An arginine on a loop of CheW, a chemotaxis protein from Paracoccaceae, stands beside an exposed strand edge and a patch of nonpolar side chains. This surface is the target of an 84-residue minibinder.

Target sequence: MTDAAPEEVKLLTFCVGAESFCLDIMAVRELRTWSPPTPLPHAPSYLSGVINLRGTILPVLDLAARLGLPSVEATERHVIIVVETASQSAGLVVEAVHAIRPVARDLFEPMPPAARNGSEDCLASLALVGGQMVRVIDVSAILTDRRAFSA

Starting binder: MKKEAELKSVEKDGIERLVIAIKKDGKTIEHDIANLPGGIGIIKDDDKKLKFILYDEDDKEYTVKVSDDLKKLKSKEFKNYILN

Here is the predicted structure of the unmutated complex.
Amino acid sequence: MTDAAPEEVKLLTFCVGAESFCLDIMAVRELRTWSPPTPLPHAPSYLSGVINLRGTILPVLDLAARLGLPSVEATERHVIIVVETASQSAGLVVEAVHAIRPVARDLFEPMPPAARNGSEDCLASLALVGGQMVRVIDVSAILTDRRAFSA
Amino acid sequence: MKKEAELKSVEKDGIERLVIAIKKDGKTIEHDIANLPGGIGIIKDDDKKLKFILYDEDDKEYTVKVSDDLKKLKSKEFKNYILN
Repeated sequence: MTDAAPEEVKLLTFCVGAESFCLDIMAVRELRTWSPPTPLPHAPSYLSGVINLRGTILPVLDLAARLGLPSVEATERHVIIVVETASQSAGLVVEAVHAIRPVARDLFEPMPPAARNGSEDCLASLALVGGQMVRVIDVSAILTDRRAFSA
Repeated sequence: MKKEAELKSVEKDGIERLVIAIKKDGKTIEHDIANLPGGIGIIKDDDKKLKFILYDEDDKEYTVKVSDDLKKLKSKEFKNYILN
């Protein structure tokens, strides 16, 4: 029975401004209260700086800015979602974390092609969560940005 | 006295939020993730099941019980010492 069960993805839901988003919990290493990052000179505007997480230097991204959305100055009411891929880790600043929800794969829909513009290329799909269509973050795309490379 | 902590989802003002519910001396206090001095670590075991660790401000680790409404997340070893 276990081999034939419908696959579910556990989604961490959160908000940036008035917009709801989610991402796969399997990419999440940690959730913690925002603390001010140390700024880096000449960094892209969406890179707020770095923090020291138990001896590891972790880049911190303003997720609103990374997605091309209006951003606000972060406060202690914000949350950092620490995400990890095979090769990279980073903290994503969000306004609030809501829930962890299992969502069946047949409730995921591809992003419409017309919705693609630079910043929204960081979205993997849409998912129907609690009766609402929620944008699913592509964690690898969020962490990979060669456009900001300059020597 | 014994402290117990549980990660759960609650609704406030129409918005679902993750909280850590801490029971101490018979009283339960819910803490938003943003109000913790440390953080909540998420660990994936060999079966891709989730375990949660509370870190205090000194990065000491405490096991967190996961509420039934977070479904399919098994609580393995409840430890009730989280914040002091």

At the start, binder strand 4 pairs with CheW's backbone at R29 and L31, and strand 2 pairs with it at V97 and H98. The binder's Y55 and D59 meet the loop arginine, CheW R54. All structures and outcomes here are computed; no binding is measured.

## Step 1: G38R and G39V

The binder's G38 and G39, on strand 4, only graze the stretch from CheW E30 to T33. Is any binding benefit predicted from G38R with G39V?

None; the pair is a large predicted liability. The variant cannot be placed reliably on the target. Larger side chains may crowd the strand pairing, but neither substitution is tested alone.

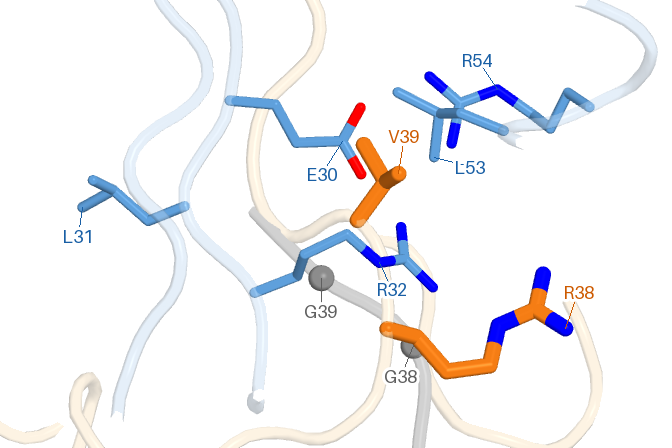
G38R and G39V overlaid on the earlier pose near CheW E30, R32 and R54, with old side chains gray, new ones orange and target residues blue. Here and below, any dashes link polar atoms that lie close in one sampled model; a bond that most other predictions lack is treated as absent in the text.

## Step 2: G38Q and K74L

Binder G38 skims CheW R32 and T33, while K74, on the binder's helix, has no lasting contact. With G38Q and K74L, is predicted binding stronger or weaker?

Stronger, in the model, and this becomes the current lead. Q38 forms backbone hydrogen bonds with CheW T33, replacing those from binder A34 and L36, and L74 rests against CheW K10. Either the extended strand pairing or the helix contact could explain the gain.

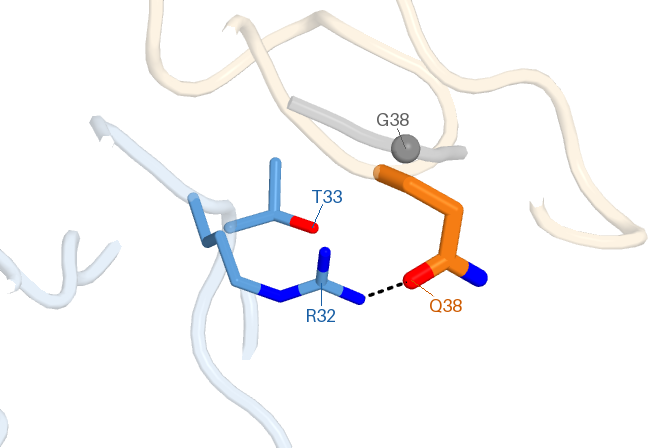
G38Q beside CheW R32 and T33.

## Step 3: A34K and D59Y

Binder loop residue A34 touches CheW R77, and D59 on strand 6 touches CheW R54. Do A34K and D59Y sacrifice predicted binding strength?

Yes, predicted strength falls. K34 keeps its contact, but Y59 loses hold of R54. That loss may be the cost, as may placing lysine beside a like-charged arginine.

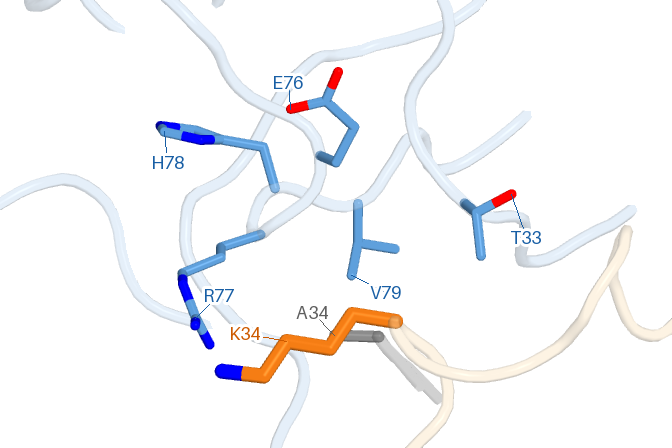
A34K near CheW T33, R77 and V79.

## Step 4: R17E and D59E

Binder R17, on strand 2, brushes CheW H98, and D59 lies against CheW R54. Suppose R17E and D59E are present: is a poorer binder expected?

Yes, a poorer one is predicted. E17 still only brushes H98, and E59 gains a salt bridge to R54, but binder Q38 loses a hydrogen bond to CheW T33. An added charge pair evidently guarantees nothing.

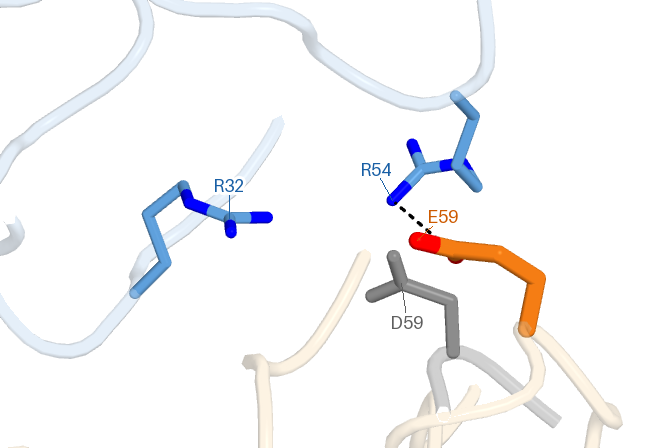
D59E with CheW R32 and R54.

## Step 5: E77D

E77, on the binder's helix, forms a salt bridge with CheW K10. Would swapping in E77D be an upgrade for modelled binding?

Yes, a predicted upgrade, and it joins the current lead. The shorter aspartate makes no steady contact, but binder L74 gains a backbone hydrogen bond to K10, while binder K48 and F52 regain CheW M26 and I100, respectively. Releasing the bridge may let the surrounding surface settle better.

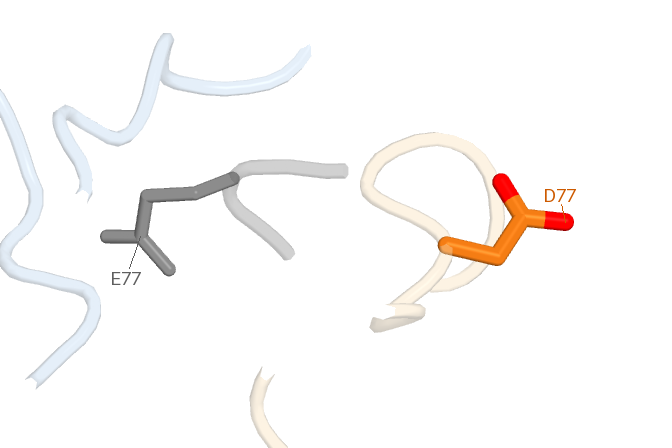
E77D, with the earlier binder overlaid on the new pose and no target residue near enough to draw.

## Step 6: L70I

L70, also on the binder's helix, has no consistent partner on CheW. Can you tell whether L70I makes for a weaker predicted binder?

Yes, the model makes it far weaker. I70 has no steady partner either, yet binder Q38, I42 and K48 lose contacts with CheW R54, L31 and M26, respectively. Isoleucine branches next to the backbone and may disturb the binder's own packing.

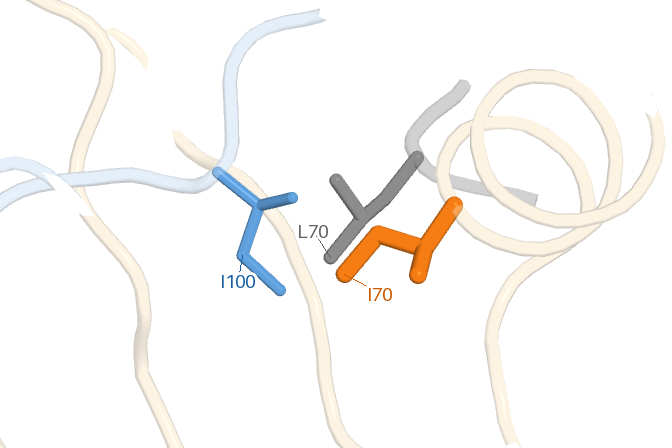
L70I near CheW I100.

## Step 7: Q38T and I40V

Binder Q38 now hydrogen-bonds to CheW R32, T33 and R54, while its strand neighbour I40 meets CheW L31 through backbone and side chain. Is any binding benefit expected from Q38T with I40V?

None; predicted binding drops sharply. T38 loses those hydrogen bonds, and the smaller V40 keeps only its backbone bond. Either loss could loosen strand 4.

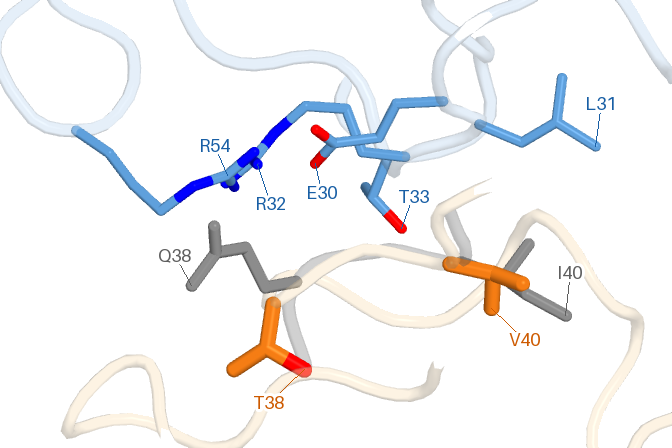
Q38T and I40V with CheW L31, R32, T33 and R54.

## Step 8: P37D and Q38T

Binder loop residue P37 grazes CheW T33, with which Q38 pairs. Which word fits the predicted binding of the P37D and Q38T variant: stronger or weaker?

Weaker, by a large computed margin. D37 adds no firm contact, and T38 again fails to pair with T33. Threonine is the shared suspect, though it is not isolated.

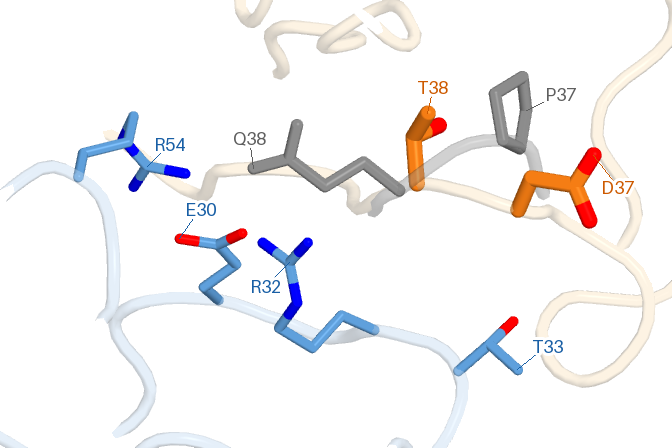
P37D and Q38T near CheW R32, T33 and R54.

## Step 9: Y55R

Binder Y55, on strand 5, lies across CheW E30 and R54. Does Y55R give up modelled binding strength?

Yes, much of the predicted strength is lost. R55 forms a salt bridge with E30 but brings positive charge close to R54, and binder Q38 loses its bonds to CheW T33 and R54. A neutral ring probably suits this mixed-charge spot better.

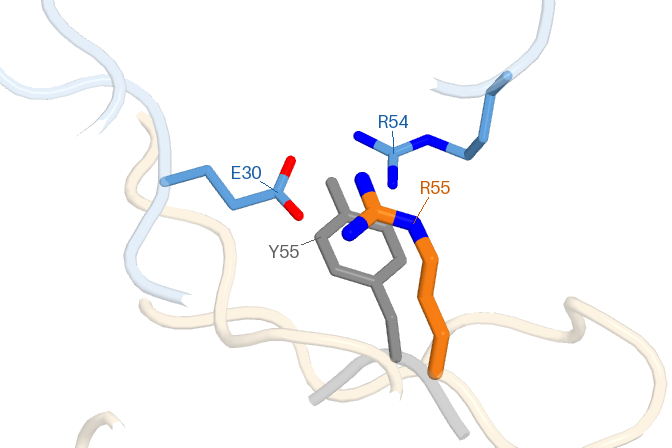
Y55R with CheW E30 and R54.

## Step 10: I20V and L83Y

Neither I20 on binder strand 2 nor L83 near the binder's end steadily contacts CheW. Suppose I20V and L83Y are present: does the model give a poorer binder?

No, a better one is predicted, and both enter the current lead. Neither new residue engages the target, so the contacts do not explain the gain.

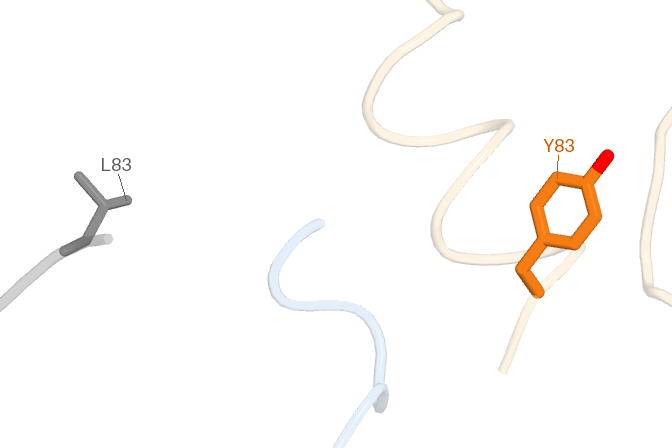
L83Y, with the earlier binder overlaid on the new pose and no target residue within drawing range.

## Step 11: Q38S and L74S

Binder Q38 bonds with CheW T33 and R54, and L74 nestles against CheW K10 and I100. Would swapping in Q38S and L74S upgrade predicted binding?

No, it is a computed downgrade. S38 keeps the T33 pairing but bonds to CheW R32 instead of R54, S74 loses its contacts, and the binder shifts position. Serine may be too short at either site.

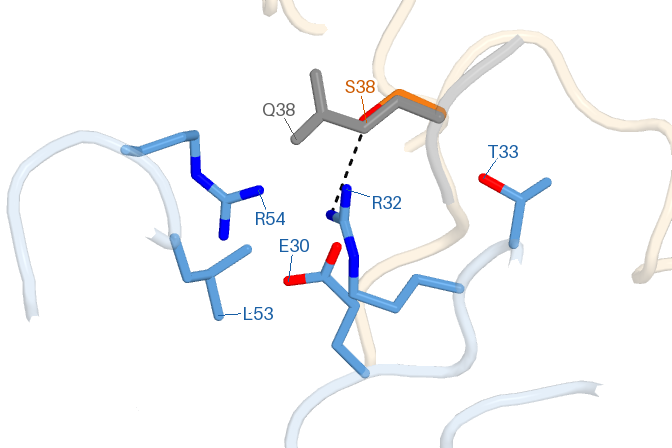
Q38S among CheW R32, T33 and R54.

## Step 12: D59L

Binder D59 still sits against CheW R54. Might D59L make the modelled binding weaker?

Yes, it is predicted to be weaker. L59 touches R54 too, but binder Q38 loses its hydrogen bond to that arginine. Since the tyrosine and glutamate variants also fall behind, a short acidic side chain may position R54 best.

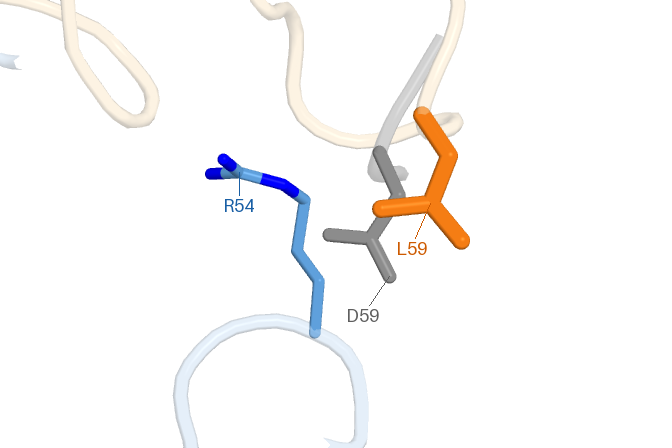
D59L beside CheW R54.

## Step 13: Y55R

With V20 and Y83 in the current lead, binder Y55 still spans CheW E30 and R54. Is any binding benefit predicted from Y55R in this setting?

None; it is again a large predicted liability. The salt bridge to E30 returns, as do the like charge beside R54 and the loss of binder Q38's bonds, supporting the earlier inference.

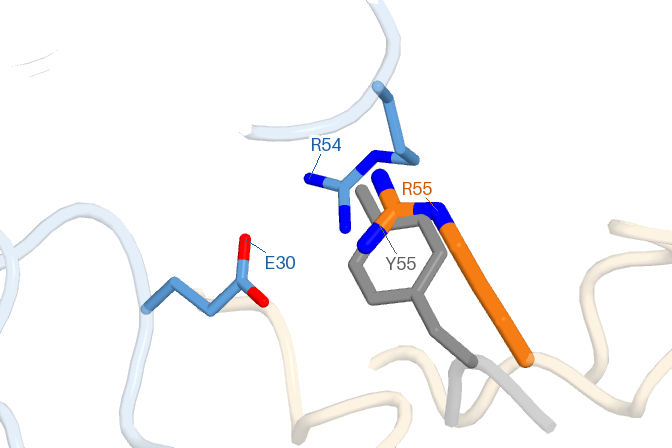
Y55R next to CheW E30 and R54.

## Step 14: L73F

L73, on the binder's helix, leans on CheW P102. Is the L73F variant's computed binding stronger or weaker?

Far weaker, by prediction. F73 only skims CheW I100 and P102, binder I15 and E16 lose contact with CheW H98 and A99, and Q38 loses its backbone pairing. The rigid ring may fit poorly where leucine sits.

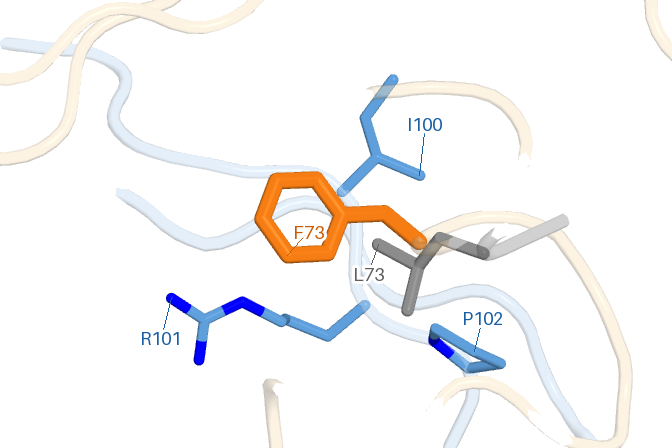
L73F with CheW I100, R101 and P102.

## Step 15: L36Y and Q38T

Binder loop residue L36 hardly reaches CheW T33, while Q38 holds both T33 and R54. Do L36Y and Q38T sacrifice expected binding strength?

Yes, predicted strength falls steeply. Y36 makes a backbone hydrogen bond to T33, but T38 keeps only glancing contacts. Threonine's short, branched side chain may not suit this position, though it always arrives with another substitution.

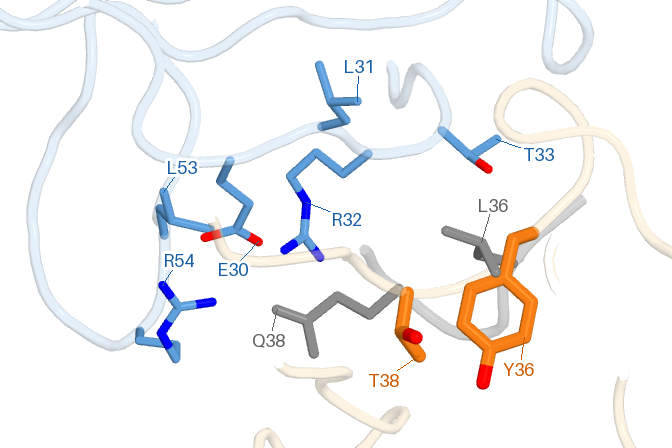
L36Y and Q38T near CheW R32, T33 and R54.

## Step 16: L18Y and D77R

Binder L18, on strand 2, pairs with CheW H98 and fits against A99 and I100, while binder D77 brushes CheW K10. Given L18Y and D77R, is a poorer binder expected?

Yes, a far poorer one is predicted, with no dependable placement on the target. Tyrosine may overfill the nonpolar patch, or arginine may repel K10.

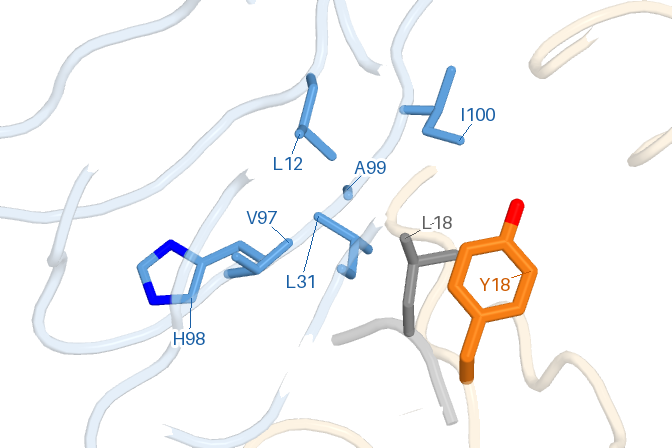
L18Y with CheW L12, H98, A99 and I100.

## Step 17: L50F

Binder L50, on strand 5, contacts CheW I25. Would swapping in L50F be an upgrade for predicted binding?

No, the prediction is more of a wash, and the current lead stays. F50 reaches CheW M26 as well as I25, but binder L18, K48 and L74 lose contacts with CheW A99, M26 and K10, respectively. The gain and losses plausibly cancel.

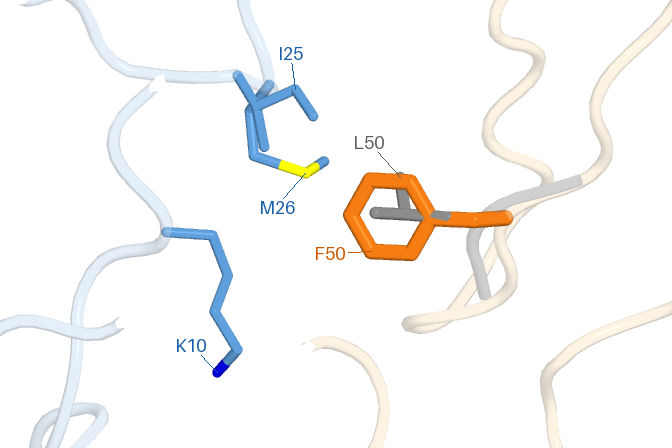
L50F with CheW K10, I25 and M26.

## What CheW wants from a binder

The best design comes from step 10 and carries I20V, G38Q, K74L, E77D and L83Y. It is predicted to bind far better than the start, with a confidently modelled interface.

Final binder: MKKEAELKSVEKDGIERLVVAIKKDGKTIEHDIANLPQGIGIIKDDDKKLKFILYDEDDKEYTVKVSDDLKKLLSKDFKNYIYN

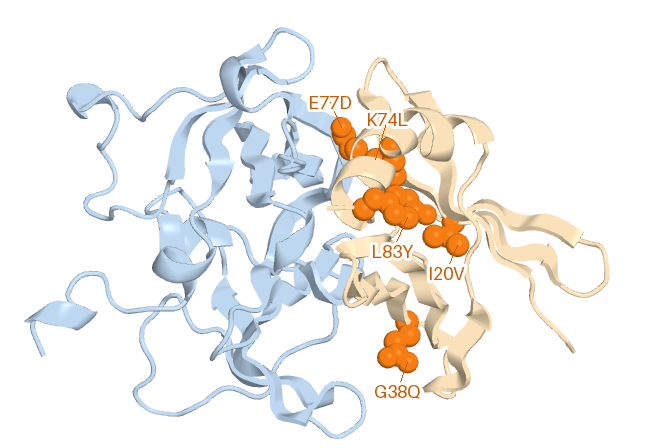
The final complex, with CheW pale blue, the binder pale orange and side chains that differ from the start as orange spheres.

The predictions favor backbone pairing along both target strand edges: binder L18 with CheW H98, and binder Q38, I40 and I42 with CheW T33, L31 and R29. Nonpolar side chains complete the fit, with binder I33, I40 and I42 around CheW L31, binder L18, F52 and L74 around CheW I100, and binder L73 on CheW P102. Binder position 50 accepts leucine or phenylalanine.

Around CheW R54, the predictions favor a long, neutral hydrogen-bonding side chain at binder position 38, tyrosine at 55 and aspartate at 59. Aspartate also outdoes glutamate at 77, despite giving up a salt bridge. They argue against arginine at 55, isoleucine at 70, phenylalanine at 73 and, from paired substitutions only, threonine at 38. A new charge pair appears worth little when the strand pairing suffers.